Biochemist: Which surface of the target, the Chloroflexota phosphohistidine phosphatase SixA, does this nanobody cover?

The target sequence is: MELYFFRHGHAEDAQGPDFDDYARKLTDKGVERTQDAARALHKLGVKPARIYTSPRLRARQTADILSSTLGITPEARDEVNFGFNPQFIPALIHDLTNDLAVLFVGHEPDLSITVCALVGGGEIEMKKGGIARVDLLARTPLRGMLMWVLTPRVLEVVAG

The starting binder is: EVQLVESGGGLVQPGGSLRLSCAASGRTSRPLYMAWYRQAPGKGRELVAGITGGGRLYYADSVKGRFTISRDNAKNTLYLQMNSLRPEDTAVYYCAALYMNLLGGNPNDFTVDYYWGQGTLVTVSS

Computed backbone of the complex, before any changes:
């Protein structure tokens, strides 16, 4: 099973003392780069059977843009919000066969920590609008292999 | 079994400071990752700050420049120094730690466990 971990795109800065982080949205730059990412992932043959997203607006918008090209309606799940970790993954994939793929749209550092935990340690950096691919080696225990980490710049080049 | 016990929460005025502690027990090995999360009433859990086993630091944008995460490996204790506190920092603060378990004699065969403390309440109000 292929697991993809996508960090939400470039978002507006926090504004003033009464800002609502749940409502913080993508910038125009974030939208554009996520559109490039969607085209790049399509060219790379990424075909998720599920897209799970954090309920925060910047993540939902990111997931919706990816969905417009990849063709799967995203599900907002509070498990993919801040606090996401490997222990949530088995329940989210339990009904899927090993030939399928799942895409998670979430936040740093939870995504990079989750990836590194799945592969036995190390450190990676995930930029806003970046993606990591982990191929599962086992579900019990949950263990995988890091196949790649792509930056928004690489995704822009692939998109053309 | 790993136990995480938070302390140092309380009532503080805006602009004040608190230091949270999280004592980890039950293992001699170091965690792959430790962090502070918080949850305000009616809101989802959010990251405050994290530190990896290699010492890499993470901070939420809302706390950068005000909060400092640190770890004392000898005491197996995680700290959060919170300065310039604001009413929006009011939340229950949770300590979390991620540990790796090697299975049998095979170094490539492992599981991971994520542990949470019970939380400590921080209230920022005049």
């Amino acid at each position: 099973m292929e697991l993809y971990f996508f960090r939400h795109g470039h978002a507006e800065d926090a504004q003033g003392p009464d800002f609502d982080d749940y409502a913080r949205k993508l910038t125009d730059k974030g939208v554009e780069r996520t559109q490039d990412a969607a085209r790049a992932l399509h060219k790379l043959g990424v075909k998720p059977a599920r897209i799970y997203t954090s309920p925060r607006l910047r993540a939902r918008q990111t997931a919706d843009i990816l969905s417009s090209t990849l063709g799967i309606t995203p599900e907002a799940r509070d498990e993919v919000n801040f606090g996401f970790n490997p222990q949530f993954i088995p329940a989210l994939i339990h009904d899927l066969t090993n030939d399928l793929a799942v895409l998670f749209v979430g936040h740093e550092p939870d995504l990079s920590i989750t990836v590194c935990a799945l592969v036995g340690g190390g450190e990676i950096e995930m930029k806003k609008g970046g993606i990591a691919r982990v191929d599962l080696l086992a579900r019990t225990p949950l263990r995988g292999m890091l196949m790649w980490v792509l930056t928004p710049r690489v995704l822009e080049v692939v998109a053309g | 079994e790993v136990q995480l016990v938070e302390s140092g929460g309380g009532l503080v005025q805006p602009g004040g400071s608190l230091r949270l502690s999280c004592a980890a027990s039950g293992r001699t090995s170091r965690p792959l990752y430790m962090a502070w999360y918080r949850q305000a009433p009616g809101k989802g859990r959010e990251l405050v700050a994290g530190i990896t086993g290699g010492g890499r630091l993470y901070y939420a944008d809302s706390v950068k420049g005000r909060f400092t995460i640190s770890r004392d490996n000898a005491k197996n204790t995680l700290y959060l120094q919170m300065n310039s506190l604001r009413p929006e920092d009011t939340a229950v603060y949770y300590c979390a730690a991620l540990y790796m378990n090697l299975l049998g004699g095979n170094p490539n065969d492992f599981t991971v466990d994520y542990y949470w403390g019970q939380g400590t309440l921080v209230t920022v109000s005049s």

Structural biologist: It covers a patch of helices and loops, with one strand alongside, using all three CDRs and part of its framework. The structures are computed, so every effect on binding is a prediction rather than a measurement. Numbering is sequential along each chain, not by an antibody scheme.

Biochemist: The first step is L103→T, in CDR3, where leucine rests against target P141. How does it change affinity?

Structural biologist: It probably leaves it unchanged, so the starting design remains the incumbent. Threonine makes no lasting contact, suggesting that leucine's contribution is small.

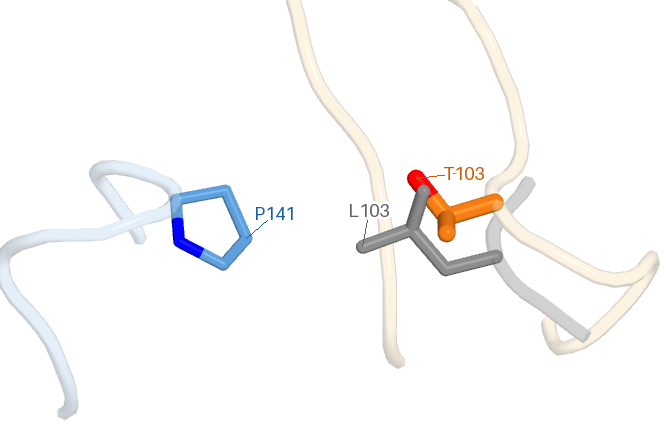
L103→T near target P141, with the old side chain gray, the new one orange and target residues blue. Only one of the repeated predictions is pictured each time, with dashes for its possible hydrogen bonds; some don't hold up in repeat predictions, and the text doesn't count them.

Biochemist: R56 in CDR2 forms a salt bridge with target E125, and Y114 in CDR3 lies against target N85 and Q87. What would you expect from R56→Q + Y114→R?

Structural biologist: Expect much weaker binding; the incumbent stays. No reliable binding arrangement emerges. Losing the charge pair, the aromatic ring or both could be responsible.

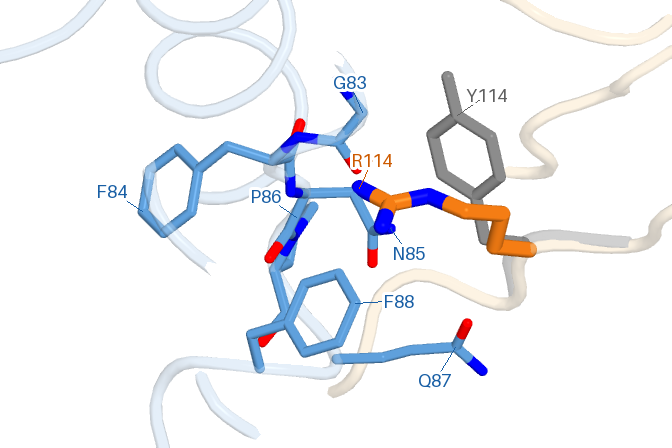
Y114→R, overlaid on the earlier design's pose, near target N85, P86 and Q87.

Biochemist: In CDR3, M100 touches target G120, while L102 has no stable partner. Describe the predicted effect of M100→I + L102→Y.

Structural biologist: Predicted affinity rises sharply, and this becomes the incumbent. I100 still touches target G120, and Y102 hydrogen-bonds to that glycine's backbone. Binder L32, R56 and L98 gain packing against target C116, E125 and A117, respectively, while binder V112 loses target P86. Glycine leaves its backbone accessible, which plausibly suits tyrosine's hydroxyl, but this step cannot divide the credit.

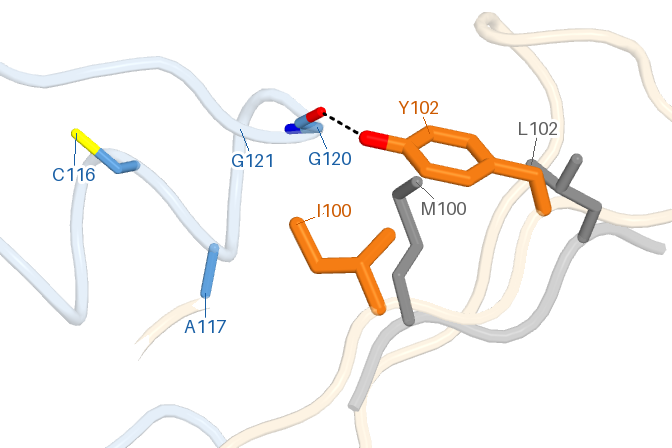
M100→I + L102→Y beside target C116, A117, G120 and G121.

Biochemist: Binder R56 now bonds to the target's I124 backbone as well as E125, and Y114 leans on target N85. How does R56→I + Y114→V change affinity?

Structural biologist: It probably lowers it, so neither mutation is kept. I56 meets target E123, and V114 meets target N85 and Q87. These nonpolar contacts may be poor compensation for arginine's polar bonds and tyrosine's ring.

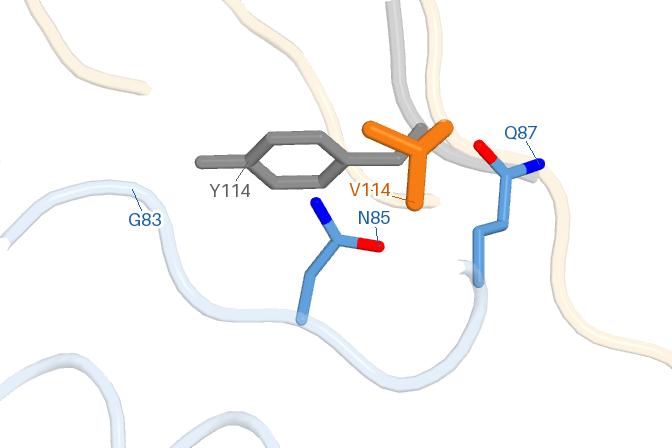
Y114→V beside target G83, N85 and Q87.

Biochemist: Y58 in CDR2 sits against target P109, with binder Y114 still on target N85. What would you expect from Y58→R + Y114→N?

Structural biologist: Expect far weaker binding, and no change of incumbent. The binder cannot be placed with confidence. Two aromatic contacts are removed together, and either loss could matter.

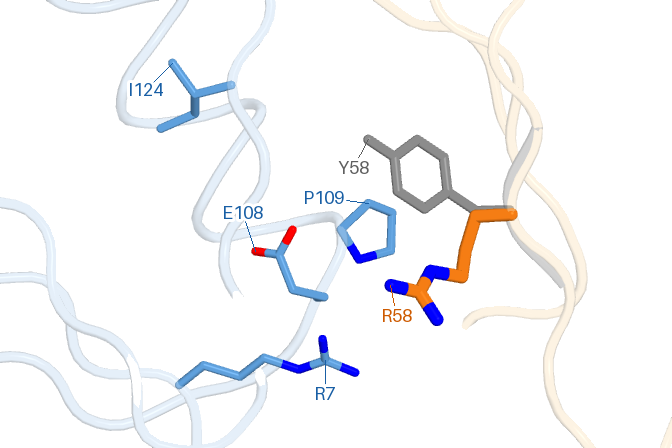
Y58→R, overlaid on the earlier design's pose, near target R7, E108, P109 and I124.

Biochemist: Describe the effect of reverting Y102→L, at the CDR3 tyrosine bonded to the target's G120 backbone.

Structural biologist: Predicted affinity falls, so Y102 stays. Leucine again finds no lasting contact. This isolates a contribution from tyrosine, probably through its hydrogen bond, without establishing what I100 adds.

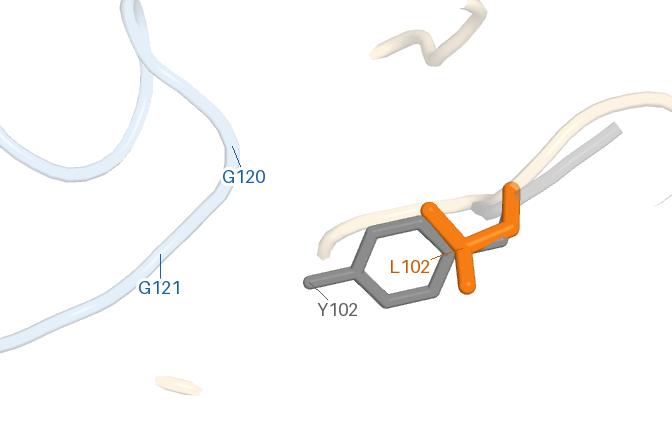
Y102→L beside target G120 and G121.

Biochemist: D109 in CDR3 makes a salt bridge with target R143. How does D109→N change affinity?

Structural biologist: It probably raises it, and N109 joins the incumbent. Asparagine only grazes target R143, so the contacts don't explain the gain. Perhaps stripping water from aspartate costs more than its salt bridge repays.

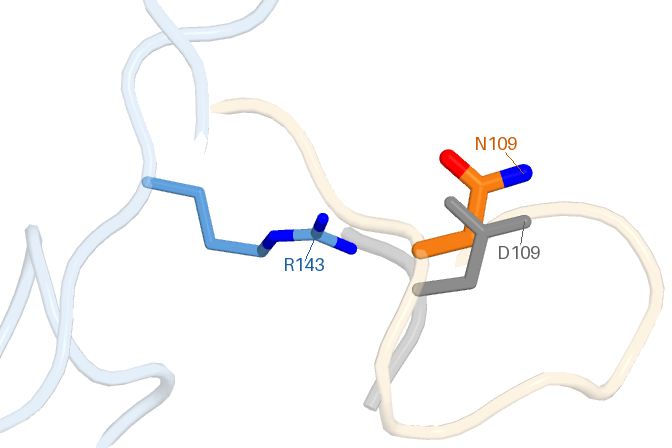
D109→N beside target R143.

Biochemist: What would you expect from Y114→T alone, replacing the ring that lies on target N85?

Structural biologist: Expect much weaker binding, so Y114 is retained. The variant has no dependable pose. A short side chain probably cannot replace the ring's broad surface, though that doesn't explain why the earlier pair containing valine suffers less.

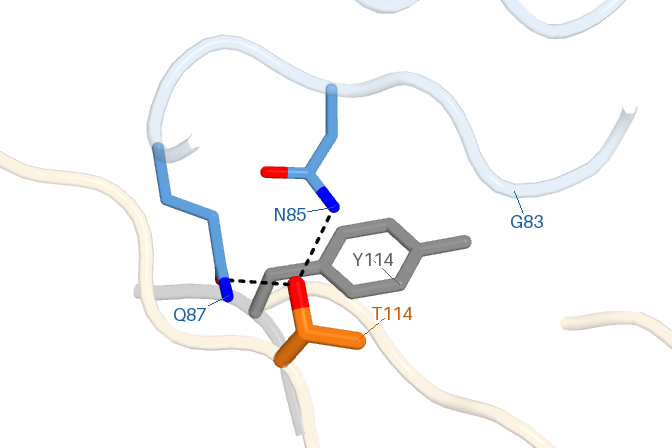
Y114→T near target G83, N85 and Q87.

Biochemist: F110 in CDR3 nestles against target L118, V119, G120 and R143. What happens to predicted affinity with F110→Y?

Structural biologist: Predicted affinity falls, and F110 stays. Tyrosine keeps those contacts and adds hydrogen bonds to the target backbone at L118 and G120. The contact pattern alone doesn't account for the loss; burying the hydroxyl may cost more than those bonds return.

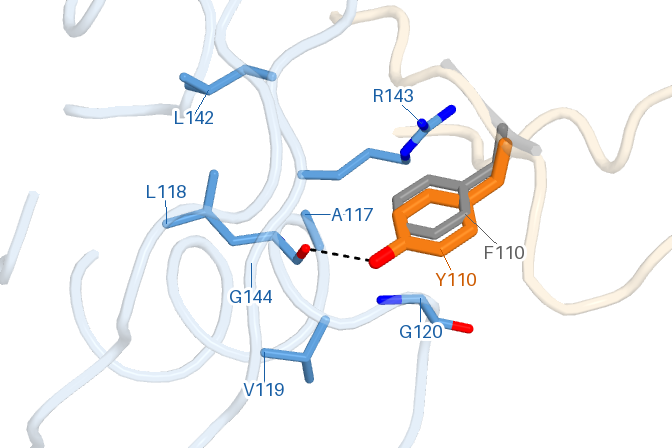
F110→Y among target L118, V119, G120 and R143.

Biochemist: Back in CDR2, how does Y58→H, at the ring resting on target P109, change affinity?

Structural biologist: It probably lowers it greatly, so the incumbent stands. Histidine still touches target P109, but its smaller, more polar ring may be a poorer partner for proline's nonpolar face.

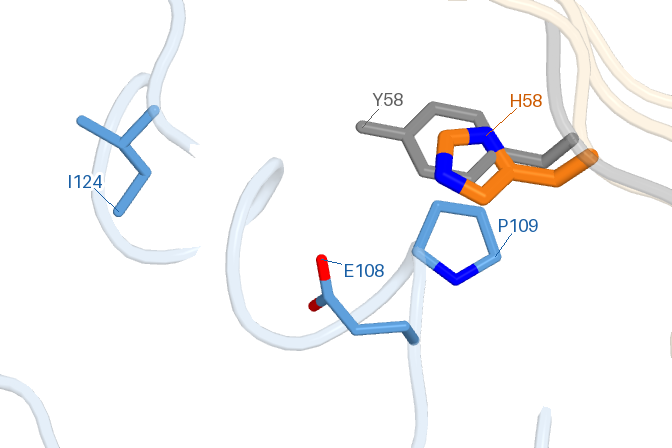
Y58→H near target E108, P109 and I124.

Biochemist: V112 in CDR3 contacts target A117. What would you expect from V112→H?

Structural biologist: Expect stronger binding, probably; H112 is carried forward. It fits against target P86 and A117 and hydrogen-bonds to the target's L142 backbone. Binder L98, I100 and Y102 gain packing on target I113, A117 and G120, respectively, while binder L32 loses target A117. Histidine seems to suit a site offering both nonpolar surface and a backbone partner.

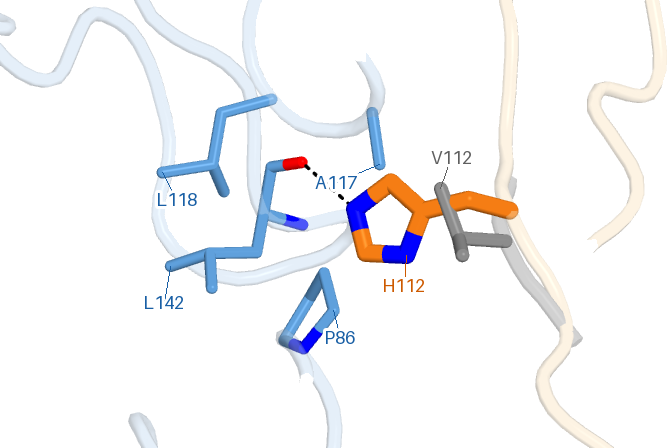
V112→H among target P86, A117, L118 and L142.

Biochemist: Binder R56 still pairs with target E125, and binder Y114 touches target N85. Describe the effect of R56→P + Y114→W.

Structural biologist: Predicted affinity falls steeply, and both are dropped. There is no trustworthy pose to inspect. Proline removes the charge and may distort CDR2, while tryptophan may be too bulky, but their effects cannot be separated.

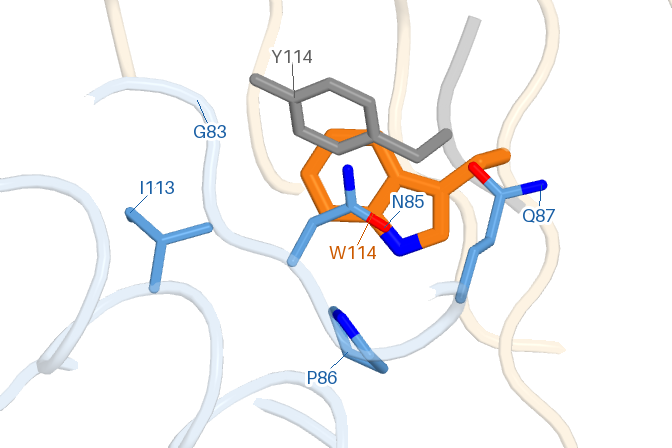
Y114→W near target G83, N85, P86, Q87 and I113.

Biochemist: N101 in CDR3 has no regular contact, whereas H112 engages target P86, A117 and L142. How does N101→D + H112→V change affinity?

Structural biologist: It probably lowers it a great deal, leaving the incumbent in place. Valine touches target P86 and A117 but lacks the backbone bond. Binder L98 and Y102 lose their packing on target I113 and G120, while binder L32 regains target A117. Losing histidine likely explains part of the drop. D101 finds no partner, and its charge may add a penalty.

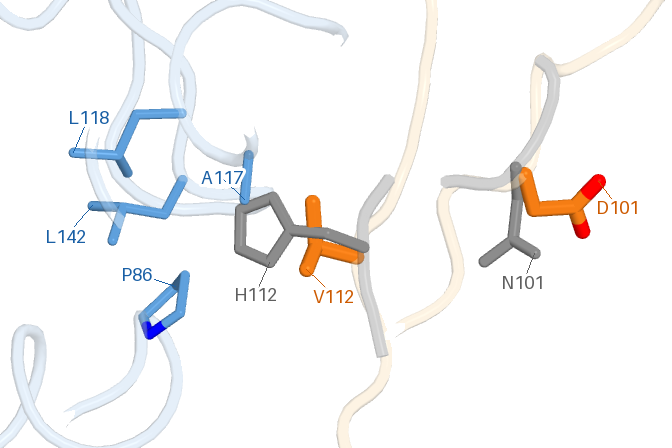
N101→D + H112→V, with target P86, A117, L118 and L142.

Biochemist: What would you expect from Y58→R by itself, replacing the tyrosine on target P109?

Structural biologist: Weaker binding is likely, so Y58 stays. Arginine lies along target E108 and P109 but brings its positive charge near target R7. Repulsion may contribute, though histidine's result suggests that losing tyrosine's fit matters too.

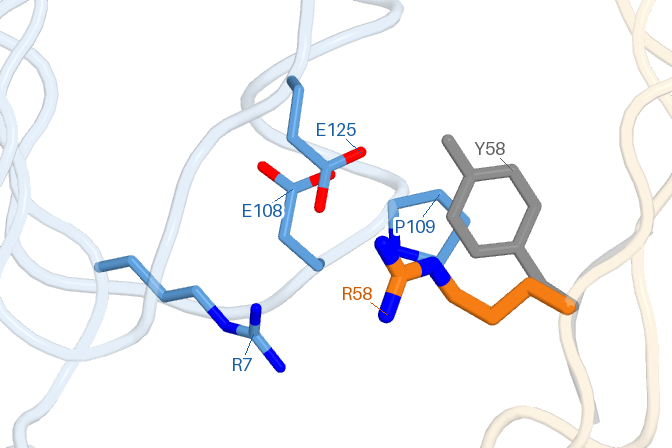
Y58→R near target R7, E108, P109 and E125.

Biochemist: Y33 in CDR1 presses on target P109 and I113, while N108 in CDR3 just brushes target R143. Describe the effect of Y33→F + N108→Y.

Structural biologist: Predicted affinity holds steady, and the incumbent is unchanged. F33 keeps both contacts, and Y108 also only skims target R143. Unless the effects cancel, neither the hydroxyl at 33 nor the side chain at 108 seems to contribute much.

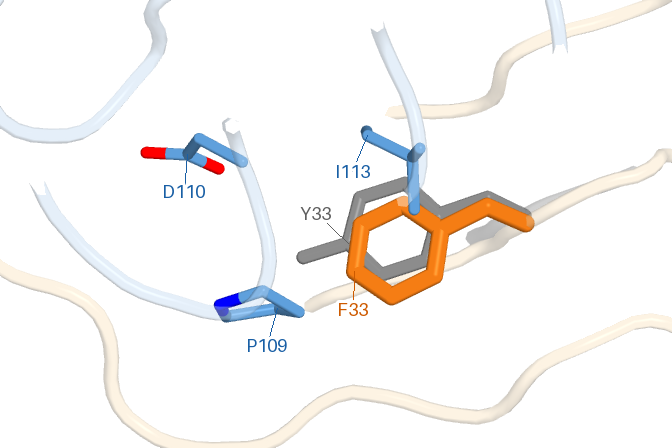
Y33→F beside target P109, D110 and I113.

Biochemist: G54 in CDR2 hydrogen-bonds through its backbone to target E123. How does G54→L change affinity?

Structural biologist: It probably leaves it about the same, so glycine stays. Leucine preserves the bond and adds packing against target E123, but a nonpolar side chain presumably gains little beside a charged one.

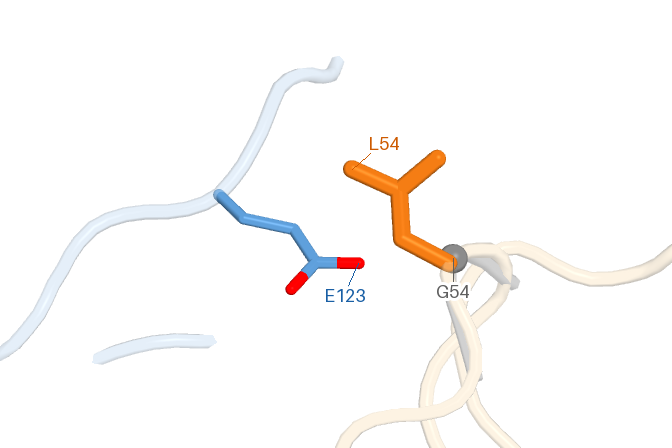
G54→L beside target E123.

Biochemist: Which design comes out best overall?

Structural biologist: The incumbent carrying M100→I + L102→Y + D109→N + V112→H. Its interface is modelled confidently, and it is predicted to bind far better than the start.

Its sequence is: EVQLVESGGGLVQPGGSLRLSCAASGRTSRPLYMAWYRQAPGKGRELVAGITGGGRLYYADSVKGRFTISRDNAKNTLYLQMNSLRPEDTAVYYCAALYINYLGGNPNNFTHDYYWGQGTLVTVSS

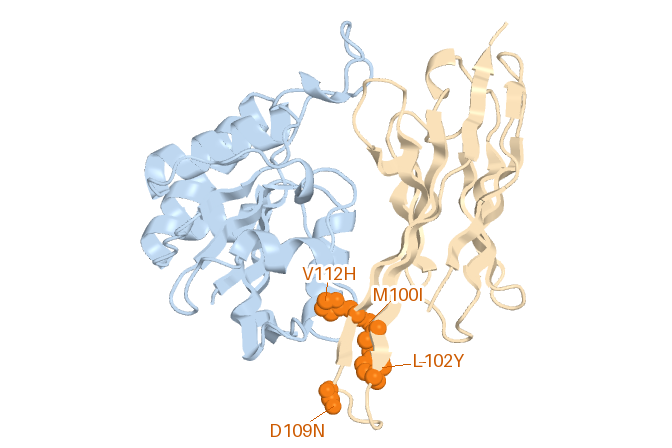
The whole final complex, with the target pale blue, the binder pale orange and side chains that differ from the start as orange spheres.

Biochemist: So what does this target want from a binder?

Structural biologist: The predictions favor CDR3 side chains that both pack and reach the target backbone: tyrosine at 102 for target G120, and histidine at 112 for target P86, A117 and L142. They prefer neutral asparagine to aspartate at 109. Isoleucine at 100 accompanies the gains, though its own share is unknown.

They also favor particular binder rings: Y58 on target P109, F110 against target L118 through G120, and Y114 on target N85. Keeping binder R56 opposite target E125 looks prudent, although it is only ever changed together with Y114. Framework Y37 and L47 cover target F82, but no step probes them. Binder positions 33, 54, 103 and 108 appear to tolerate the substitutions tried.

The predictions argue against shrinking Y114, putting histidine or arginine at 58, adding a hydroxyl at 110 and, less certainly, placing an acid at 101. An extra hydrogen bond or salt bridge does not by itself ensure better predicted binding.